User: The target is a Roadblock/LAMTOR2 domain-containing protein from a Patescibacteria bacterium, possibly just one domain of it. Where does this nanobody sit on it?

Target: MNQEAKEKKEKFQKIILSIITELIEPKKICVIVLANGRYVGIKTTEKDEEKLLKDGLFNNIKKTIVDISNKIYGKGTVTINLRGTF

Starting nanobody: QVQLVESGGGSAQPGGSLRLSCAVSGSISGILAMGWFRQAPGKQRELVARISSIGNVPNYADSVKGRFTISRDNGWNTVYLQSNSLKPEDSAVYYCNVRRLDYERLELQDYWGQGTQVTVSS

This is the structural model for those sequences.
């Protein structure tokens, strides 16, 4: 992975982290971007995962992540998963 | 760039109401959240209310819950704060805030208005 790709990935991870932090203020969270932006994994606590899943919030977050990924990496399929809990 | 202009501040009696407005102009694409902060003399600026384009669920400081209501128009051109049951403790300069994602720079940006004074008589 070249330096430009690494910086792009890190900026994308930081943006996603900032969005989720503002919405639910999680006690612990990890965001991983893989596959040149085609995969986003999110891990948090059991309680904070419940907050994410209420009232369609996670679906709205996923739509936003897809939009950002498409602007950064171009159009493509993006997989966004919750990766279990802490 | 984004320009913010607050209005609706002024003086109120305890128990009274004020409606604050913030007009947003310029590059309004990528807006993630709008909100109101306040700062009283000798204190740090604190969040009062925020609404997100993603969750569309308002977040309020505990000190204003049930008394203040944040809302916005569909185009994100204006954000409002309806401030009811005002108390002397609510006296402060109120600032509008917009958080925006700049897709070209991949940066989150915060924009602030110049503030509007709210004074509640003791």
């Amino acid at each position: 992975m070249n330096q430009e790709a690494k910086e792009k990935k890190e900026k994308f991870q930081k943006i996603i982290l900032s969005i989720i932090t503002e919405l639910i203020e999680p006690k612990k969270i990890c965001v991983i971007v893989l596959a040149n932006g085609r995969y986003v994994g999110i891990k948090t606590t059991e309680k904070d995962e419940e907050k994410l899943l209420k009232d369609g919030l996670f679906n709205n977050i996923k739509k936003t992540i897809v939009d950002i990924s498409n602007k950064i990496y171009g159009k493509g399929t993006v997989t966004i998963n919750l990766r279990g809990t802490f | 760039q984004v320009q913010l202009v607050e209005s609706g501040g002024g003086s109120a009696q305890p128990g009274g109401s004020l409606r604050l407005s913030c007009a947003v102009s310029g590059s309004i694409s990528g807006i993630l959240a709008m909100g109101w902060f306040r700062q009283a003399p000798g204190k740090q600026r604190e969040l009062v209310a925020r609404i997100s384009s993603i969750g569309n669920v308002p977040n309020y400081a505990d000190s204003v819950k049930g008394r203040f209501t944040i809302s916005r128009d569909n185009g994100w051109n204006t954000v409002y704060l309806q401030s009811n049951s005002l108390k002397p403790e609510d006296s402060a300069v109120y600032y509008c805030n917009v958080r925006r994602l700049d897709y070209e720079r991949l940066e989150l940006q915060d924009y602030w208005g110049q503030g509007t004074q709210v004074t509640v008589s003791s």

Model: It covers a mostly helical surface, where the target's I15, I19, L23, I61, I68 and I72 lie among charged residues such as K11, E22 and K71. Numbering runs sequentially along each chain, without an antibody scheme. Every structure and effect on binding here comes from computation, not experiment.

User: What does I54->V + Y103->W do? In CDR2, I54 touches the target's I19, L23, N60, I61 and T64, with a backbone hydrogen bond to N60. In CDR3, Y103 touches target I68 and K71.

Model: The modelled interaction gets stronger, and this mutant becomes the parent, the best design so far and the base for further mutations. The nanobody repositions, with V54 against target L57 and W103 across T64, D67 and I68. The larger ring may cover the helix better, but neither mutation can be credited alone.

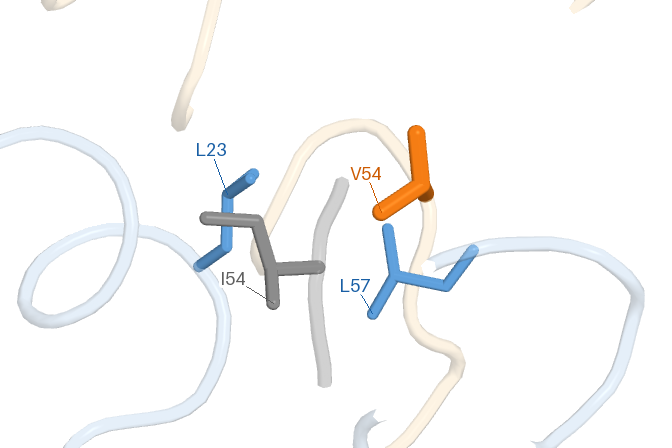
I54->V near target L23 and L57, with the old side chain gray, the new one orange and target residues blue. Dashes in these pictures mark polar contacts in a single prediction; the text follows the consensus of the predictions, so the two can differ.

User: And W103->D, replacing the ring that lies on target T64, D67 and I68?

Model: That is predicted to impair binding severely. D103 forms a salt bridge with target K71, but an exposed ion pair probably cannot repay the loss of a broad nonpolar surface.

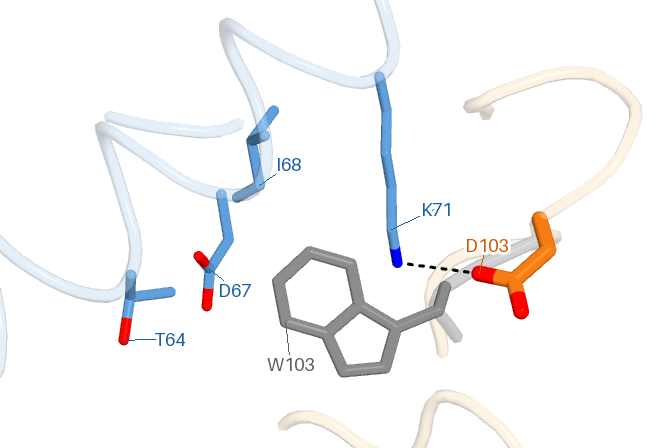
W103->D with target T64, D67, I68 and K71.

User: The parent's L101, in CDR3, contacts target I15 and I68. What about L101->T?

Model: It is computed to be unfavorable. T101 only grazes I15, and seems too short and polar to fill the space between these isoleucines.

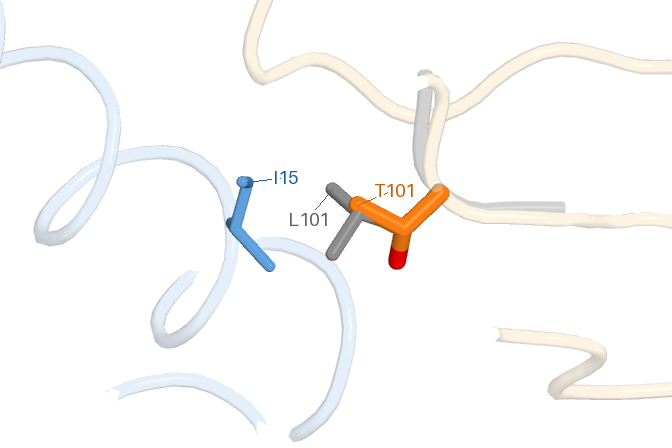
L101->T beside target I15.

User: How does L32->G + V54->H fare? L32, in CDR1, rests on target I19, E22 and L23, and V54 on L57.

Model: The modelled interaction weakens. H54 keeps L57 and hydrogen-bonds to target N60, while G32 makes little contact and the nanobody's I31 moves onto I19, L23 and T64. Losing the leucine may be costly, though the two effects cannot be separated.

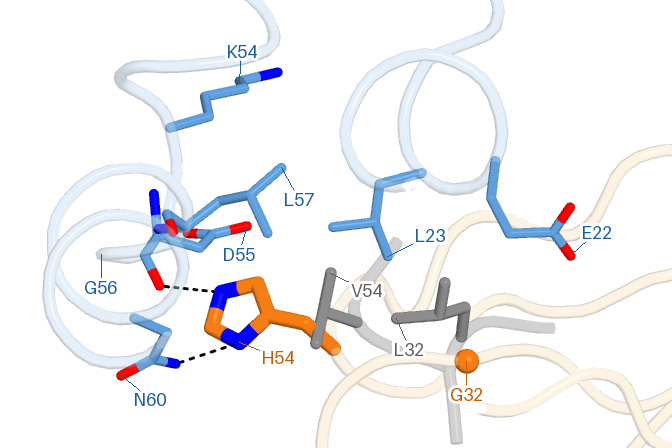
L32->G + V54->H near target E22, L23, L57 and N60.

User: L106, in CDR3, meets target K11, I68, K71 and I72. What happens with L106->F?

Model: The prediction is strongly deleterious. F106 retains only K71 and I72, and the nanobody shifts, breaking the salt bridge from its R50 to target E22. The rigid ring may fit poorly where leucine sits.

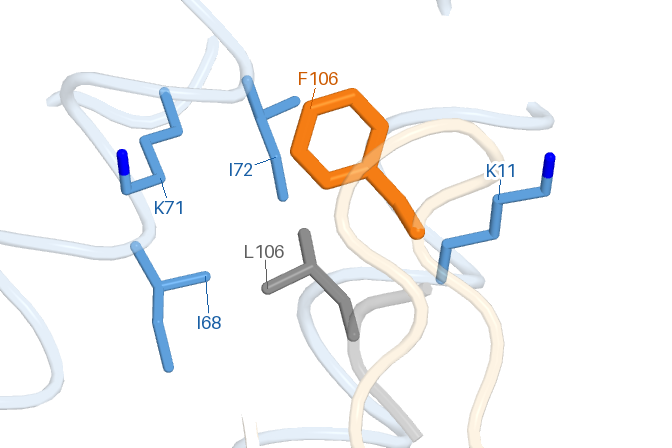
L106->F with target K11, I68, K71 and I72.

User: Does L32->I change anything at target I19, E22 and L23, which the leucine touches?

Model: It is predicted to impair binding. I32 merely brushes I19. The two residues are the same size, so branching next to the backbone probably costs reach.

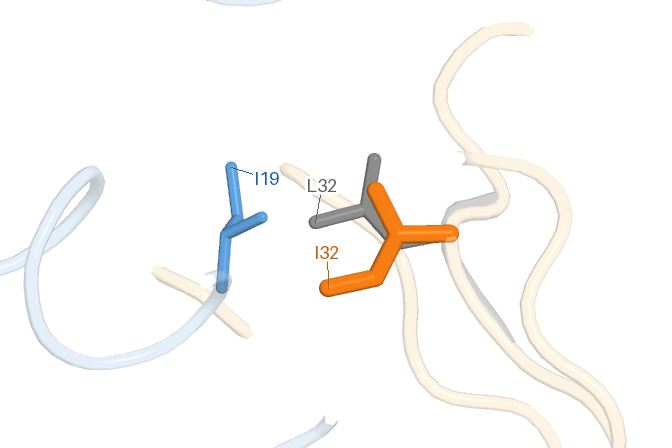
L32->I beside target I19.

User: And L32->T, at those same contacts?

Model: This is also computed to be unfavorable. T32 hardly reaches E22, and the nanobody's R50 loses its salt bridge. Every replacement here loses contact, suggesting that leucine's length and shape matter.

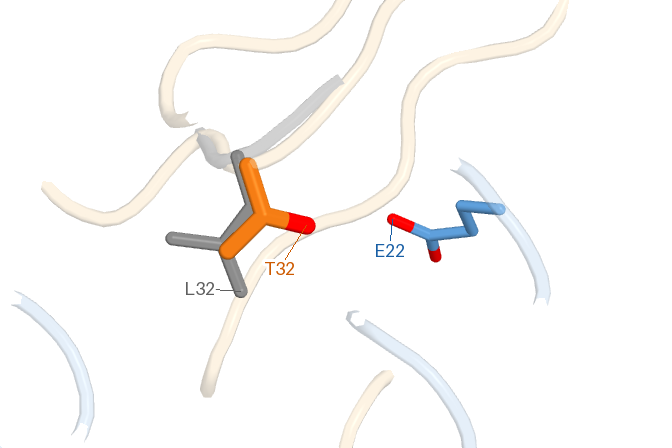
L32->T beside target E22.

User: What about L101->I, where the leucine touches target I15 and I68?

Model: This is predicted to be beneficial, and the mutant becomes the parent. I101 now contacts target I19, as does the nanobody's L108. Unlike threonine, isoleucine retains leucine's nonpolar bulk, and its shape may suit this hydrophobic patch better.

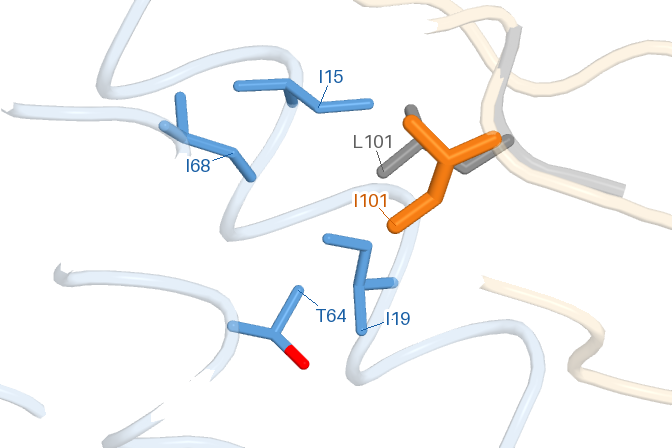
L101->I among target I15, I19, T64 and I68.

User: R99, in CDR3, lies against target E22 and forms a salt bridge with it. What does R99->V do?

Model: It is predicted to be neutral, so the parent keeps R99. V99 has no lasting contact with the target. The bridge appears dispensable, perhaps because the nanobody's R50 also pairs with E22.

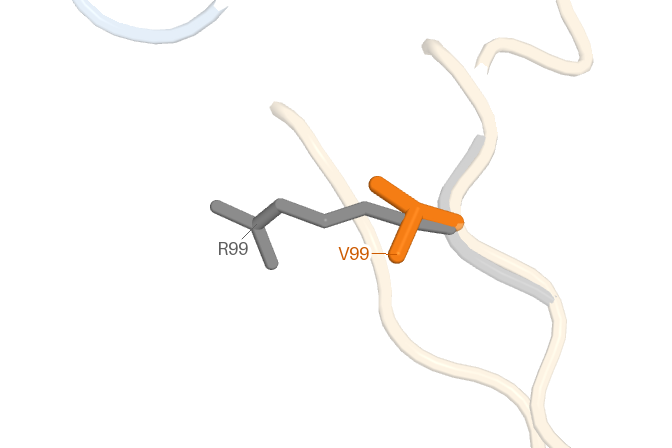
R99->V, with no target residue close enough to draw.

User: How about L106->Y, given the leucine's contacts with target K11, I68, K71 and I72?

Model: The modelled interaction gets weaker. Y106 holds K11 and I72 but loses the others. As with phenylalanine, an aromatic ring seems a poor match.

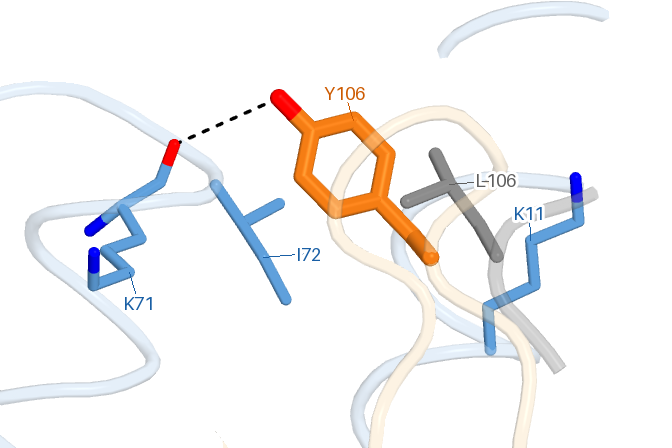
L106->Y with target K11, K71 and I72.

User: S52, in CDR2, only skims target L23. What comes of S52->F?

Model: It is predicted to improve binding and is carried forward. F52 lies against target E22 and L23, probably covering surface that serine leaves open. The nanobody also shifts, taking V54 off target L57 and onto I61 and T64. That movement occurs in unfavorable mutants too, so it cannot by itself explain the gain.

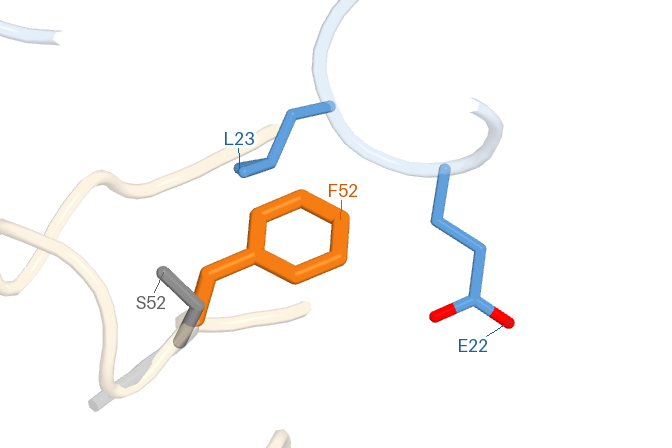
S52->F with target E22 and L23.

User: In this parent, L106 touches target K8, K11 and I72. How does L106->F do here?

Model: Again it is computed to be highly unfavorable. F106 keeps K11 and I72, trading K8 for K71. The contacts hardly explain so large an effect, though the ring's shape may be responsible.

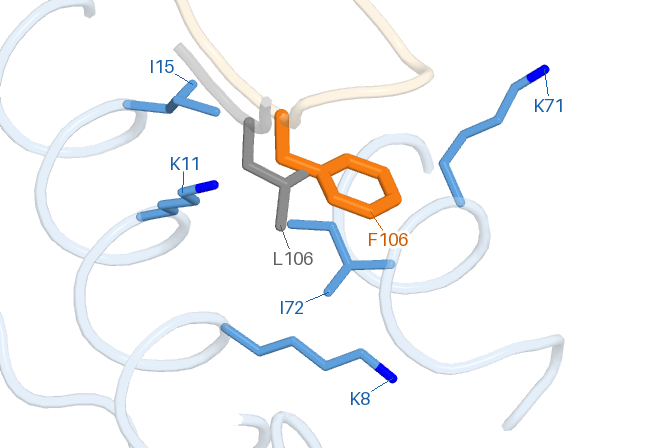
L106->F among target K8, K11, I15, K71 and I72.

User: I101 now sits against target I15 and I68. What about I101->F?

Model: That is predicted to be strongly deleterious. The complex cannot be modelled reliably, so no new contacts can be trusted. Crowding by the ring is plausible but uncertain.

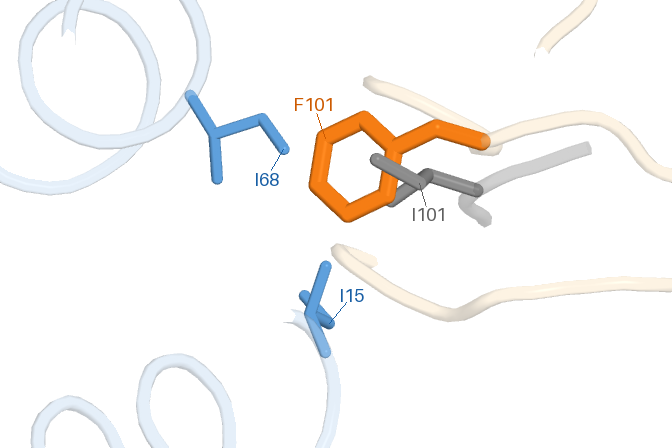
I101->F with target I15 and I68.

User: And V54->N, with the valine now touching target L23, N60, I61 and T64?

Model: The modelled interaction becomes much weaker. N54 hydrogen-bonds to target D67 instead, and the nanobody moves, parting its F52 from target E22 and its E107 from target K11. The polar amide probably suits the patch around L23 and I61 poorly.

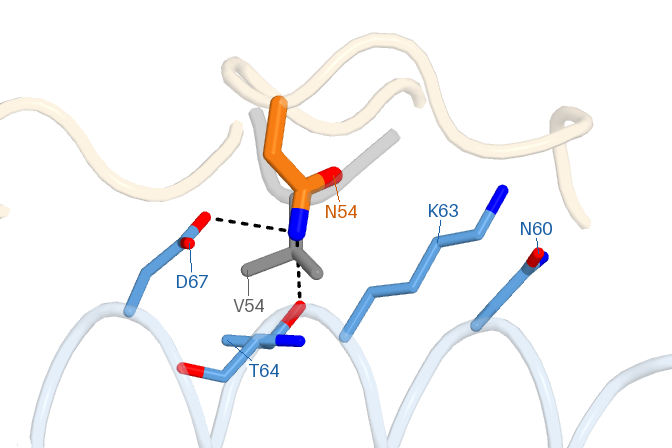
V54->N with target N60, K63, T64 and D67.

User: W103 now rests on target I68 and K71. What does W103->D do in this setting?

Model: It is predicted to impair binding greatly here as well. D103 pairs with K71 but gives up I68, and the nanobody's L106 loses target K11. Once more, charge appears to be no substitute for the ring.

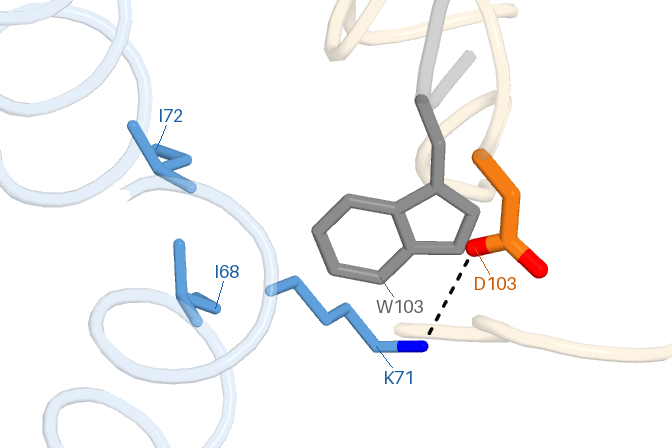
W103->D with target I68, K71 and I72.

User: The nanobody's V57, in CDR2, has no consistent target contact. What about V57->R?

Model: This is computed to be favorable, and it is kept. R57 hydrogen-bonds to the backbone of target D55 and to N60, and lies along the target's L57. Arginine's length likely lets it reach a loop that valine cannot.

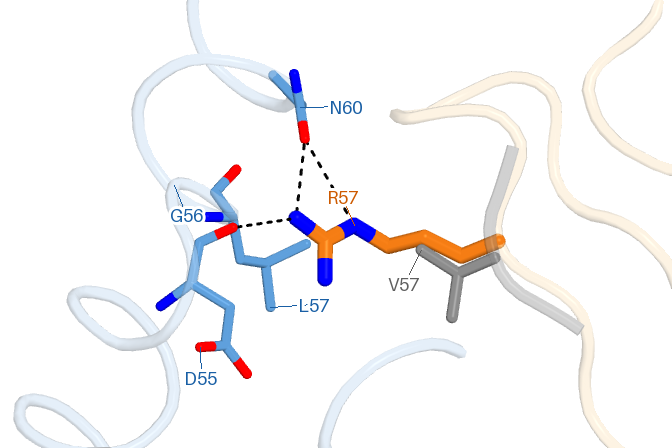
V57->R with target D55, G56, L57 and N60.

User: Which design comes out best overall?

Model: That last mutant, which carries S52->F + I54->V + V57->R + L101->I + Y103->W. Its interface is modelled with confidence, and it is predicted to bind far better than the starting nanobody.

Final nanobody: QVQLVESGGGSAQPGGSLRLSCAVSGSISGILAMGWFRQAPGKQRELVARIFSVGNRPNYADSVKGRFTISRDNGWNTVYLQSNSLKPEDSAVYYCNVRRIDWERLELQDYWGQGTQVTVSS

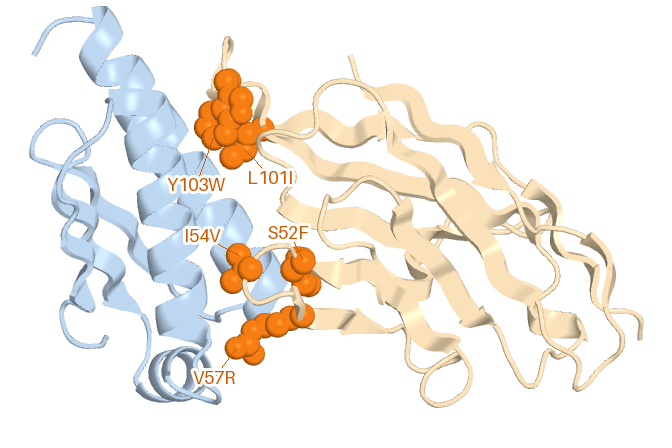
The whole final complex, with the target pale blue, the nanobody pale orange and side chains that differ from the start as orange spheres.

User: So what does this target want from a binder?

Model: The predictions favor well-fitted nonpolar side chains along its helices. In the nanobody, that means leucine at 32 against target I19, valine at 54 against L23 and I61, isoleucine at 101 between I15 and I68, and leucine at 106 by K11 and I72. Aromatic rings suit 52, over target E22 and L23, and 103, over I68 and K71.

Polar contacts complete the interface: the nanobody's R57 reaches target D55 and N60, its R50 pairs with E22, and its E107 with K11. The latter two are not tested by mutation, and R99's salt bridge appears optional.

The predictions argue against rings at 101 or 106, shorter or beta-branched residues at 32, and polar replacements at 54, 101 or 103, even ones that offer a new hydrogen bond or salt bridge.